Scientist: The target is an NADPH-dependent FMN reductase from Pseudomonadota.

Target sequence: MDLAALDDIPLYNADLDGDSPPASVAQLKAAIAGADGLVICSPEYNYGIPGVLKNAIDWASRPGFASPLKGKPALIMTASPGTAGGVRAQAQIRDALAATLARPLVRQHIAIAGVASRMQDGRLTDAPTLDFIRAGLADLIEEIRWLRTARPQQA

Starting minibinder: GDDDIVIIIIVVGDIDGGDPSINDPNSSVGIALALLLSIIEELRELFSEDDDTEVEVDEISILRTDDQLIPLVKVTAR

This is the structural model for those sequences.
């Protein structure tokens, strides 16, 4: 995977939130708008989510109550090297997504404690953890399929 | 087409002072990459349970602020 440099997402600023937002913001919003569902995977910094994630959510939540996050199913995962696995970041992400009218999945939270010890050669190798992640992803796919059959078509 | 399932994966990790080393499994970037790869692989497996399903993975962009990365990866199943 080649990590190419991209335009930075600026801190949210209402002066930039007009008809021509920054290109990086437009790209983020377009990606979310075109998605049937999201997977958000975050560390926990200082009992919360990283500022960059919160800022991305703040931008993606615009315009209010009509953003690309509205109605979007989302699987939330947190992981940390410590013993808690990011349980407080879980709560913060759910609260922020709910405020944007997104649909964070109602299920057992995927909060992976001791994540460094579950990895080998740059890969997550712990079978119970992988099974739990797979179960969450399967639930996301099921939610996507349910919403397709339950929502009125937008034709 | 109309039956495609598109999932956007957003994973947050830090670049340590501009160092592009993403192979350190104990760094925030190394952990983020390992989780991203695992999520992609598990999605491929879930979708491949149906022999007719093709899975495409595209790296849309890597969003960055101040030495932190947010990879955006698009997984399309058709």
């Amino acid at each position: 995977m080649d990590l190419a440099a991209l335009d930075d997402i600026p801190l949210y600023n209402a002066d930039l939130d007009g008809d021509s937002p920054p290109a990086s913001v437009a790209q983020l919003k377009a990606a979310i708008a075109g998605a049937d569902g999201l997977v958000i995977c975050s560390p926990e910094y200082n009992y919360g989510i990283p500022g960059v994630l919160k800022n991305a959510i703040d931008w993606a939540s615009r315009p209010g109550f009509a953003s690309p996050l509205k109605g979007k199913p989302a699987l939330i995962m947190t992981a940390s090297p410590g013993t808690a696995g990011g349980v407080r970041a879980q709560a913060q992400i759910r609260d922020a997504l709910a405020a944007t009218l997104a649909r964070p999945l109602v299920r057992q939270h995927i909060a992976i404690a001791g994540v460094a010890s579950r990895m080998q050669d740059g890969r997550l190798t712990d079978a119970p953890t992988l099974d739990f992640i797979r179960a969450g992803l399967a639930d996301l796919i099921e939610e996507i399929r349910w919403l397709r059959t339950a929502r009125p078509q937008q034709a | 087409g109309d039956d495609d399932i598109v999932i956007i994966i957003i994973v947050v990790g830090d670049i340590d002072g501009g160092d592009p080393s993403i192979n350190d499994p104990n760094s925030s970037v190394g952990i983020a990459l390992a989780l991203l790869l695992s999520i992609i692989e598990e999605l491929r497996e879930l979708f491949s349970e149906d022999d007719d399903t093709e899975v495409e993975v595209d790296e849309i962009s890597i969003l960055r602020t101040d030495d932190q990365l947010i990879p955006l990866v698009k997984v399309t199943a058709r």

Colleague: All the structures and binding outcomes here come from computation, not measurement.

Scientist: With the starting design as our template, what does I10L do?

Colleague: Predicted binding stays about the same. Either side chain leaves the backbone hydrogen bonds from the binder's first strand to target Val39 and Cys41 intact. Binder Ser28 loses a hydrogen bond to target Tyr45, at no evident cost. We keep the template unless a variant improves on it.

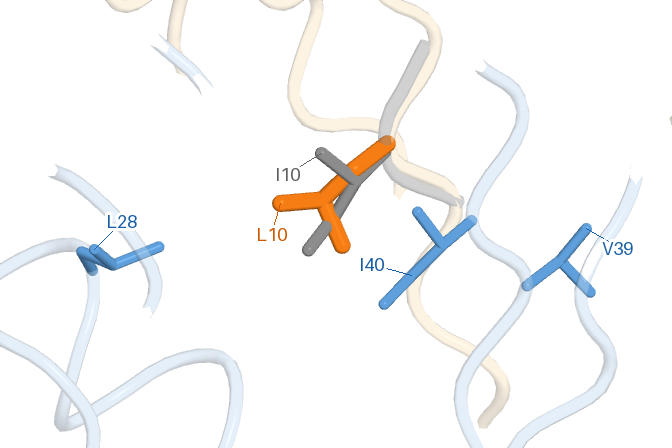
I10L beside target Leu28, Val39 and Ile40, with the old side chain gray, the new one orange and target residues blue. Only one of the repeated predictions is pictured each time, with dashes for its possible hydrogen bonds; the description keeps to bonds found in a majority of the models.

Scientist: What about I8V/L37E?

Colleague: The pair comes out level in the prediction. On the first strand, the smaller Val8 gives up target Ala31 but keeps Ala35, Leu38 and the backbone bonds to Gly37 and Val39. In the binder's helix, Leu37 has no consistent contact, and Glu37 only grazes target Gly122 and Arg123.

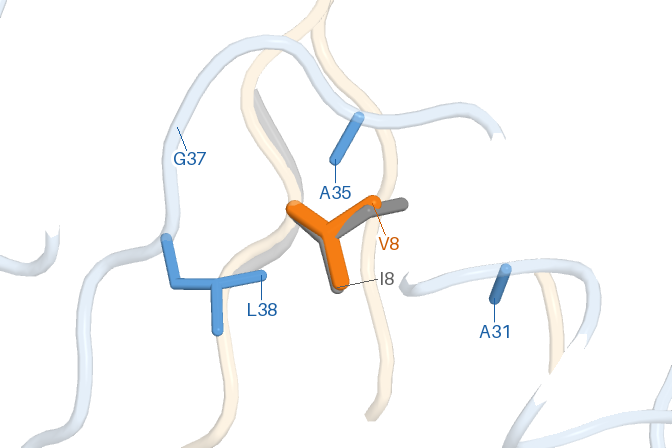
I8V with target Ala31, Ala35, Gly37 and Leu38.

Scientist: And D4V/L35K?

Colleague: That is predicted to weaken binding sharply. Loop residue 4 trades its backbone hydrogen bond to target Arg148 for contact with Ile144, and binder Ile5 takes over contacts from Val6, suggesting the start of the strand slips. In the helix, Leu35 rests against target Cys41, whereas Lys35 merely brushes Ala79 and Leu124. A charge in those nonpolar surroundings could be costly, but either substitution might be responsible.

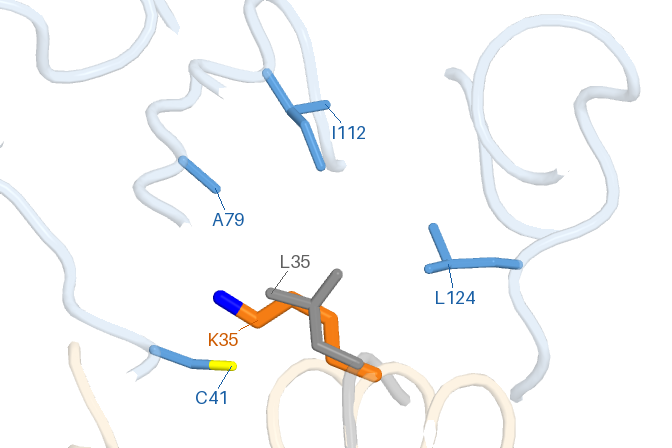
L35K with target Cys41, Ala79, Ile112 and Leu124.

Scientist: How does E42I/F47M fare?

Colleague: Computed binding hardly moves. Both sit in the helix. Ile42 exchanges the glutamate's salt bridge to target Arg134 for packing against Ile133, Arg134 and Leu137, while Met47 meets target Ile141 as phenylalanine does. The new packing may offset the missing salt bridge and some helix contacts lost elsewhere.

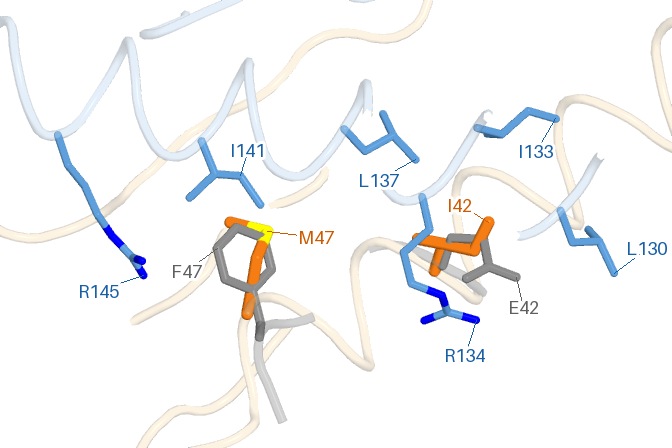
E42I/F47M with target Leu130, Ile133, Arg134, Leu137, Ile141 and Arg145.

Scientist: What happens with R64V, on the second strand?

Colleague: No real change in affinity is expected. Arg64 has a salt bridge to target Asp8 and backbone pairing with target Ile9, whereas Val64 lies against target Ala5 instead. The salt bridge therefore seems dispensable.

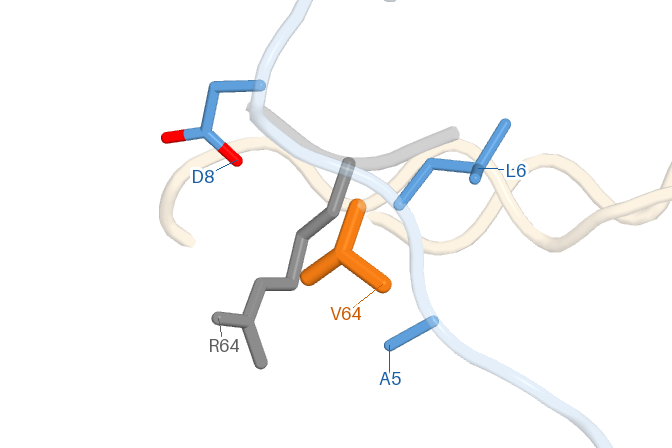
R64V with target Ala5, Leu6 and Asp8.

Scientist: And two aromatics, I8W/S38Y?

Colleague: They leave the prediction about even. Trp8 keeps the strand pairing, loses target Leu38 and adds a hydrogen bond to the backbone of target Ala31. In the helix, Ser38 touches target Leu124, while Tyr38 reaches Leu130 and Ile133 and hydrogen-bonds to the Leu130 backbone. Both rings find room, though binder Leu35 and Ile39 lose their contacts with the target's strand.

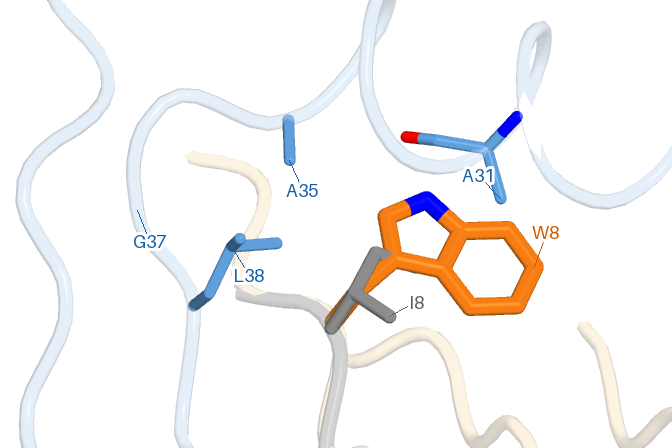
I8W with target Ala31, Ala35, Gly37 and Leu38.

Scientist: What does I9W do?

Colleague: It is expected to hurt. Binder Ile9 sits against target Val39, and tryptophan extends to Cys41 and Leu137 as well. But the binder shifts, with its Val11 leaving target Cys41 and its Ile31 leaving target Val115. Neighboring side chains on a strand point opposite ways, so position 9 may lack the room that position 8 has.

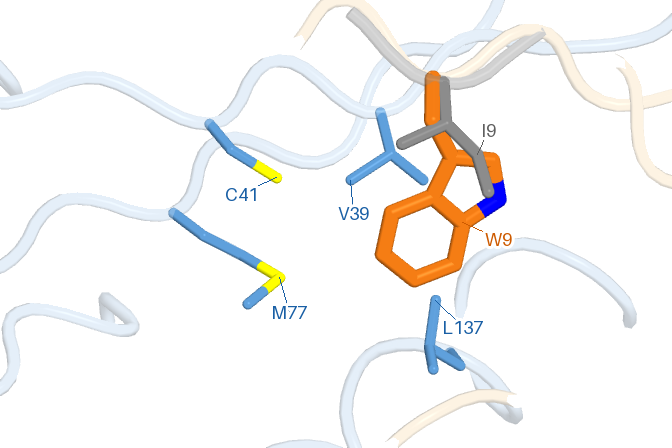
I9W with target Val39, Cys41, Met77 and Leu137.

Scientist: And I9R/I62M?

Colleague: Computed binding goes down a long way. The binder moves, and Arg9 takes on the former role of Ile8, contacting target Ala31 and Leu38 and pairing with Gly37 and Val39. The strand appears to slide by a residue, perhaps to avoid burying a charge. Residue 62, on the second strand, only skims target Leu6 before and after, so arginine is the likelier cause, although it isn't isolated.

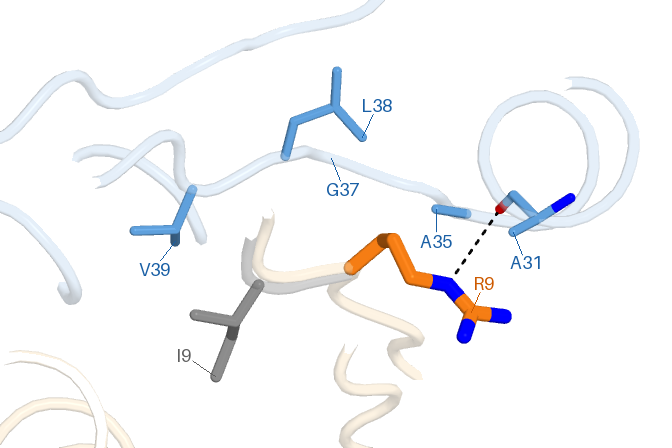
I9R with target Ala31, Ala35, Gly37, Leu38 and Val39.

Scientist: What about I62L alone?

Colleague: It is predicted to be neutral. Leucine, like isoleucine, makes only glancing contact with target Leu6, so this similar side chain has little to alter.

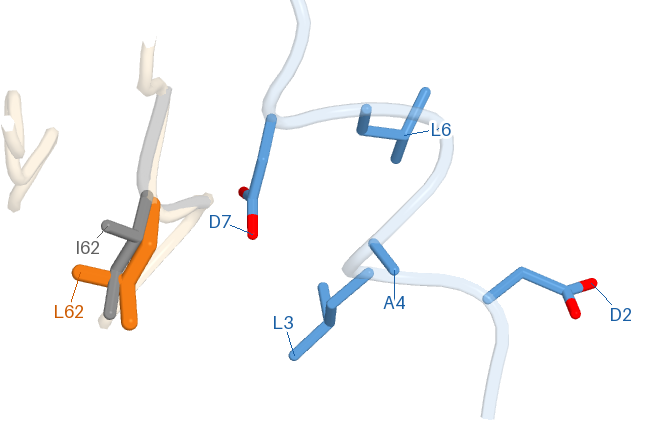
I62L with target Asp2, Leu3, Ala4, Leu6 and Asp7.

Scientist: Back on the first strand, how does I8M do?

Colleague: It ties with the template in the prediction. Met8 loses target Ala35 but retains Ala31, Leu38 and the backbone pairing. Valine, tryptophan and methionine all preserve that pairing, which suggests this site accepts hydrophobic side chains of many sizes.

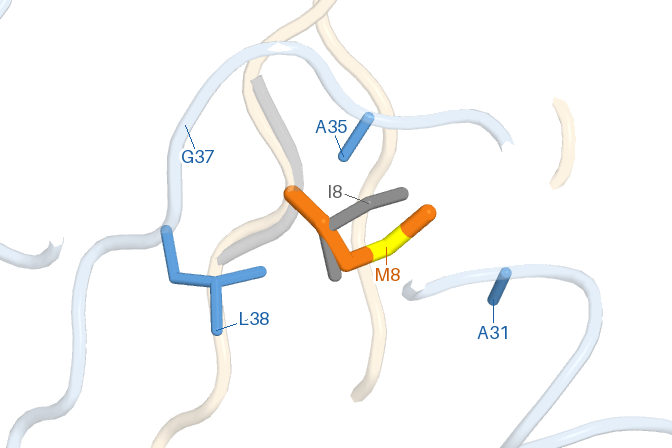
I8M with target Ala31, Ala35, Gly37 and Leu38.

Scientist: And D4E?

Colleague: Predicted affinity is essentially unchanged. The longer acid keeps the backbone hydrogen bond to target Arg148, and although neighboring binder Asp3 loses its own, that seems to matter little.

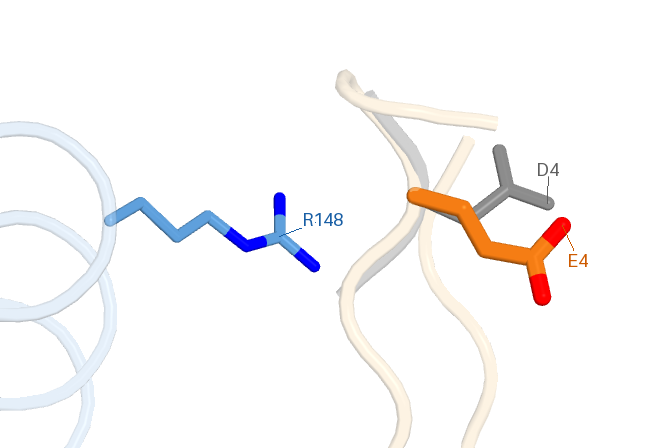
D4E with target Arg148.

Scientist: What comes of D2L/S61Y?

Colleague: They are expected neither to help nor to hurt. Loop residue 2 stays at the fringe of target Arg148. On the second strand, Ser61 grazes target Leu6 and Gln27, while Tyr61 settles against Leu6. Binder Leu72 loses target Leu28, however, possibly cancelling any gain.

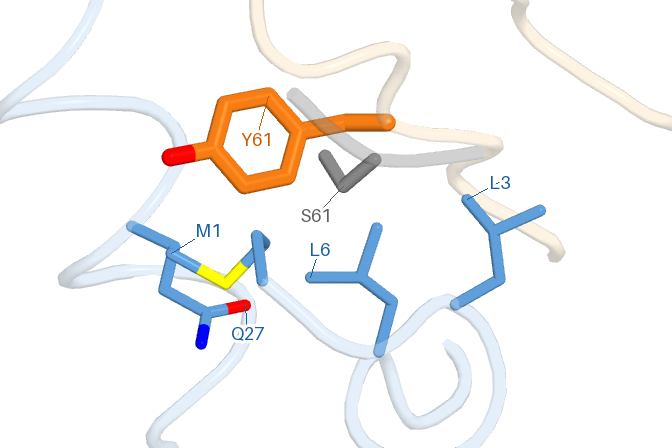
S61Y with target Met1, Leu3, Leu6 and Gln27.

Scientist: How about D14Y, in the loop after the first strand?

Colleague: Computed binding holds steady. Asp14 both touches and hydrogen-bonds to target Tyr45, whereas Tyr14 only touches it. Either that bond adds little or the ring compensates.

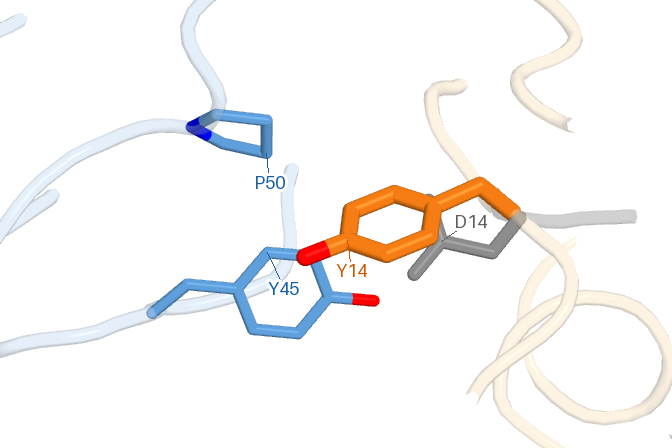
D14Y with target Tyr45 and Pro50.

Scientist: And next door, G13V?

Colleague: It is predicted to strengthen binding, so this variant becomes the template. Neither glycine nor valine has a lasting target contact. Elsewhere, binder Leu63 gains target Ser24 and binder Ser28 loses its hydrogen bond to target Tyr45, which doesn't really explain the result. Valine restricts the backbone more than glycine and might steady the end of the strand.

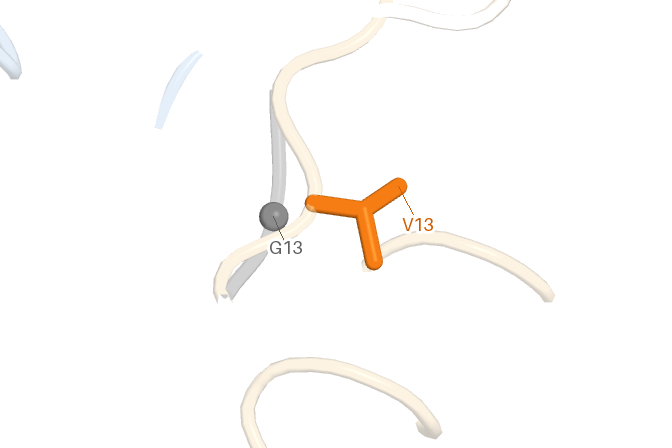
G13V, with no target residue near enough to be drawn.

Scientist: On that template, what does L35K/S61N do?

Colleague: It is expected to reduce affinity greatly. Lys35 maintains the leucine's contact with target Cys41. Ser61, which in this template hydrogen-bonds to target Gln27, becomes an asparagine that only brushes Gln27 and Leu6. That loss could contribute, but both variants containing L35K fall far behind, pointing toward a poorly tolerated charge at 35.

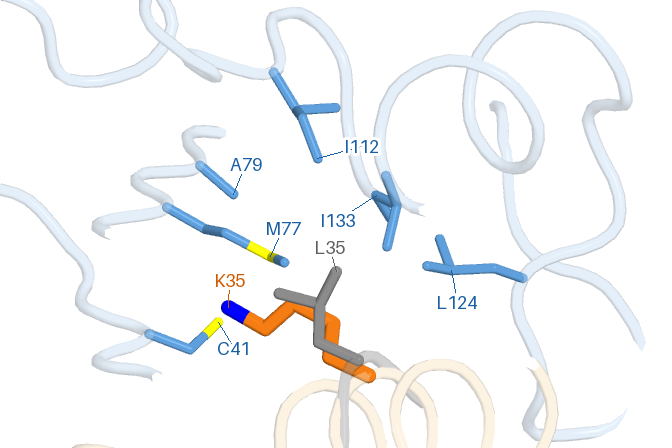
L35K with target Cys41, Met77, Ala79, Ile112, Leu124 and Ile133.

Scientist: And N26L/L35I?

Colleague: The prediction is much the same as for the template. Ile35 preserves the nonpolar contact with target Cys41. Loop residue 26, without a regular partner as asparagine, reaches target Ala116 as leucine, to no apparent benefit.

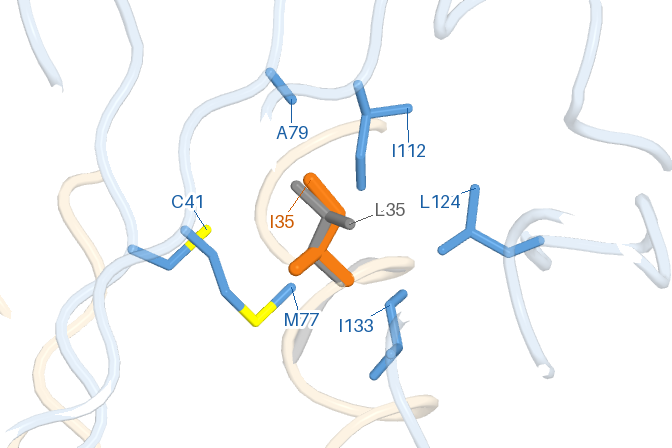
L35I with target Cys41, Met77, Ala79, Ile112, Leu124 and Ile133.

Scientist: What about I10L/L35Q?

Colleague: That comes out ahead in the prediction and becomes the template. Leu10 keeps the backbone bonds to target Val39 and Cys41 and the contact with Ile40 that isoleucine has in the preceding template. Gln35 lies against target Met77 instead of Cys41. Glutamine is polar but uncharged, so it may fit where lysine seems not to. I10L alone is neutral on the starting design, which hints at Gln35, but the background differs and the pair may act together.

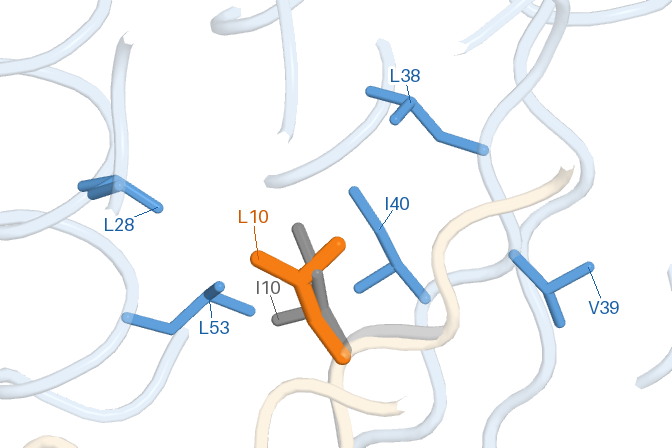
I10L with target Leu28, Leu38, Val39, Ile40 and Leu53.

Scientist: Which design is best overall?

Colleague: The one carrying I10L/G13V/L35Q. It is predicted to bind better than the start, with a confidently modelled interface.

Final sequence: GDDDIVIIILVVVDIDGGDPSINDPNSSVGIALAQLLSIIEELRELFSEDDDTEVEVDEISILRTDDQLIPLVKVTAR

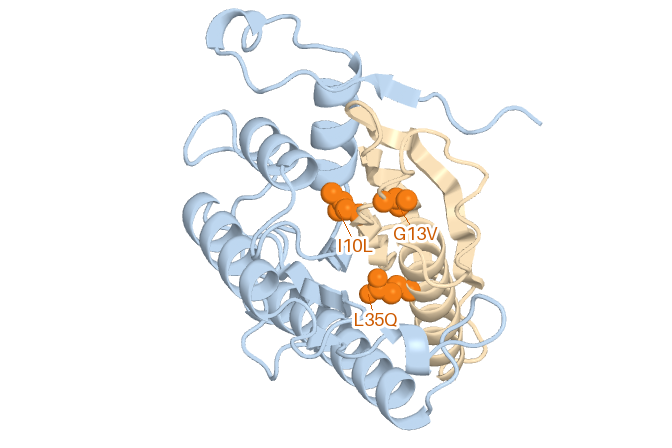
The final complex, with the target pale blue, the binder pale orange and side chains that differ from the start as orange spheres.

Scientist: So what does this target want from a binder?

Colleague: The predictions favor a strand, binder residues 6 to 12, paired through its backbone with the target from Asp36 to Cys41. Its side chains are hydrophobic. Position 8 accepts several sizes, position 9 does best with isoleucine among those tried, and position 10 takes isoleucine or leucine. Just beyond, valine is preferred to glycine at 13.

The helix presents nonpolar residues at 31, 39, 43, 46 and 47 to a target surface that includes Met77, Val115, Leu137 and Ile141. Position 35 suits an uncharged side chain, with glutamine in the best design. Binder glutamates form salt bridges to target Arg123 and Arg134, though the one at 42 appears replaceable. Binder residues 62 and 64 pair with the target's backbone from Ala5 to Ile9, while binder Leu63, Ile70 and Leu72 cover target Leu28, Val52 and Leu53.

The predictions argue against bulk at 9, probably against positive charge at 9 or 35, and against changes that slide the first strand out of register. Extra contacts at the edges bring no clear computed gain.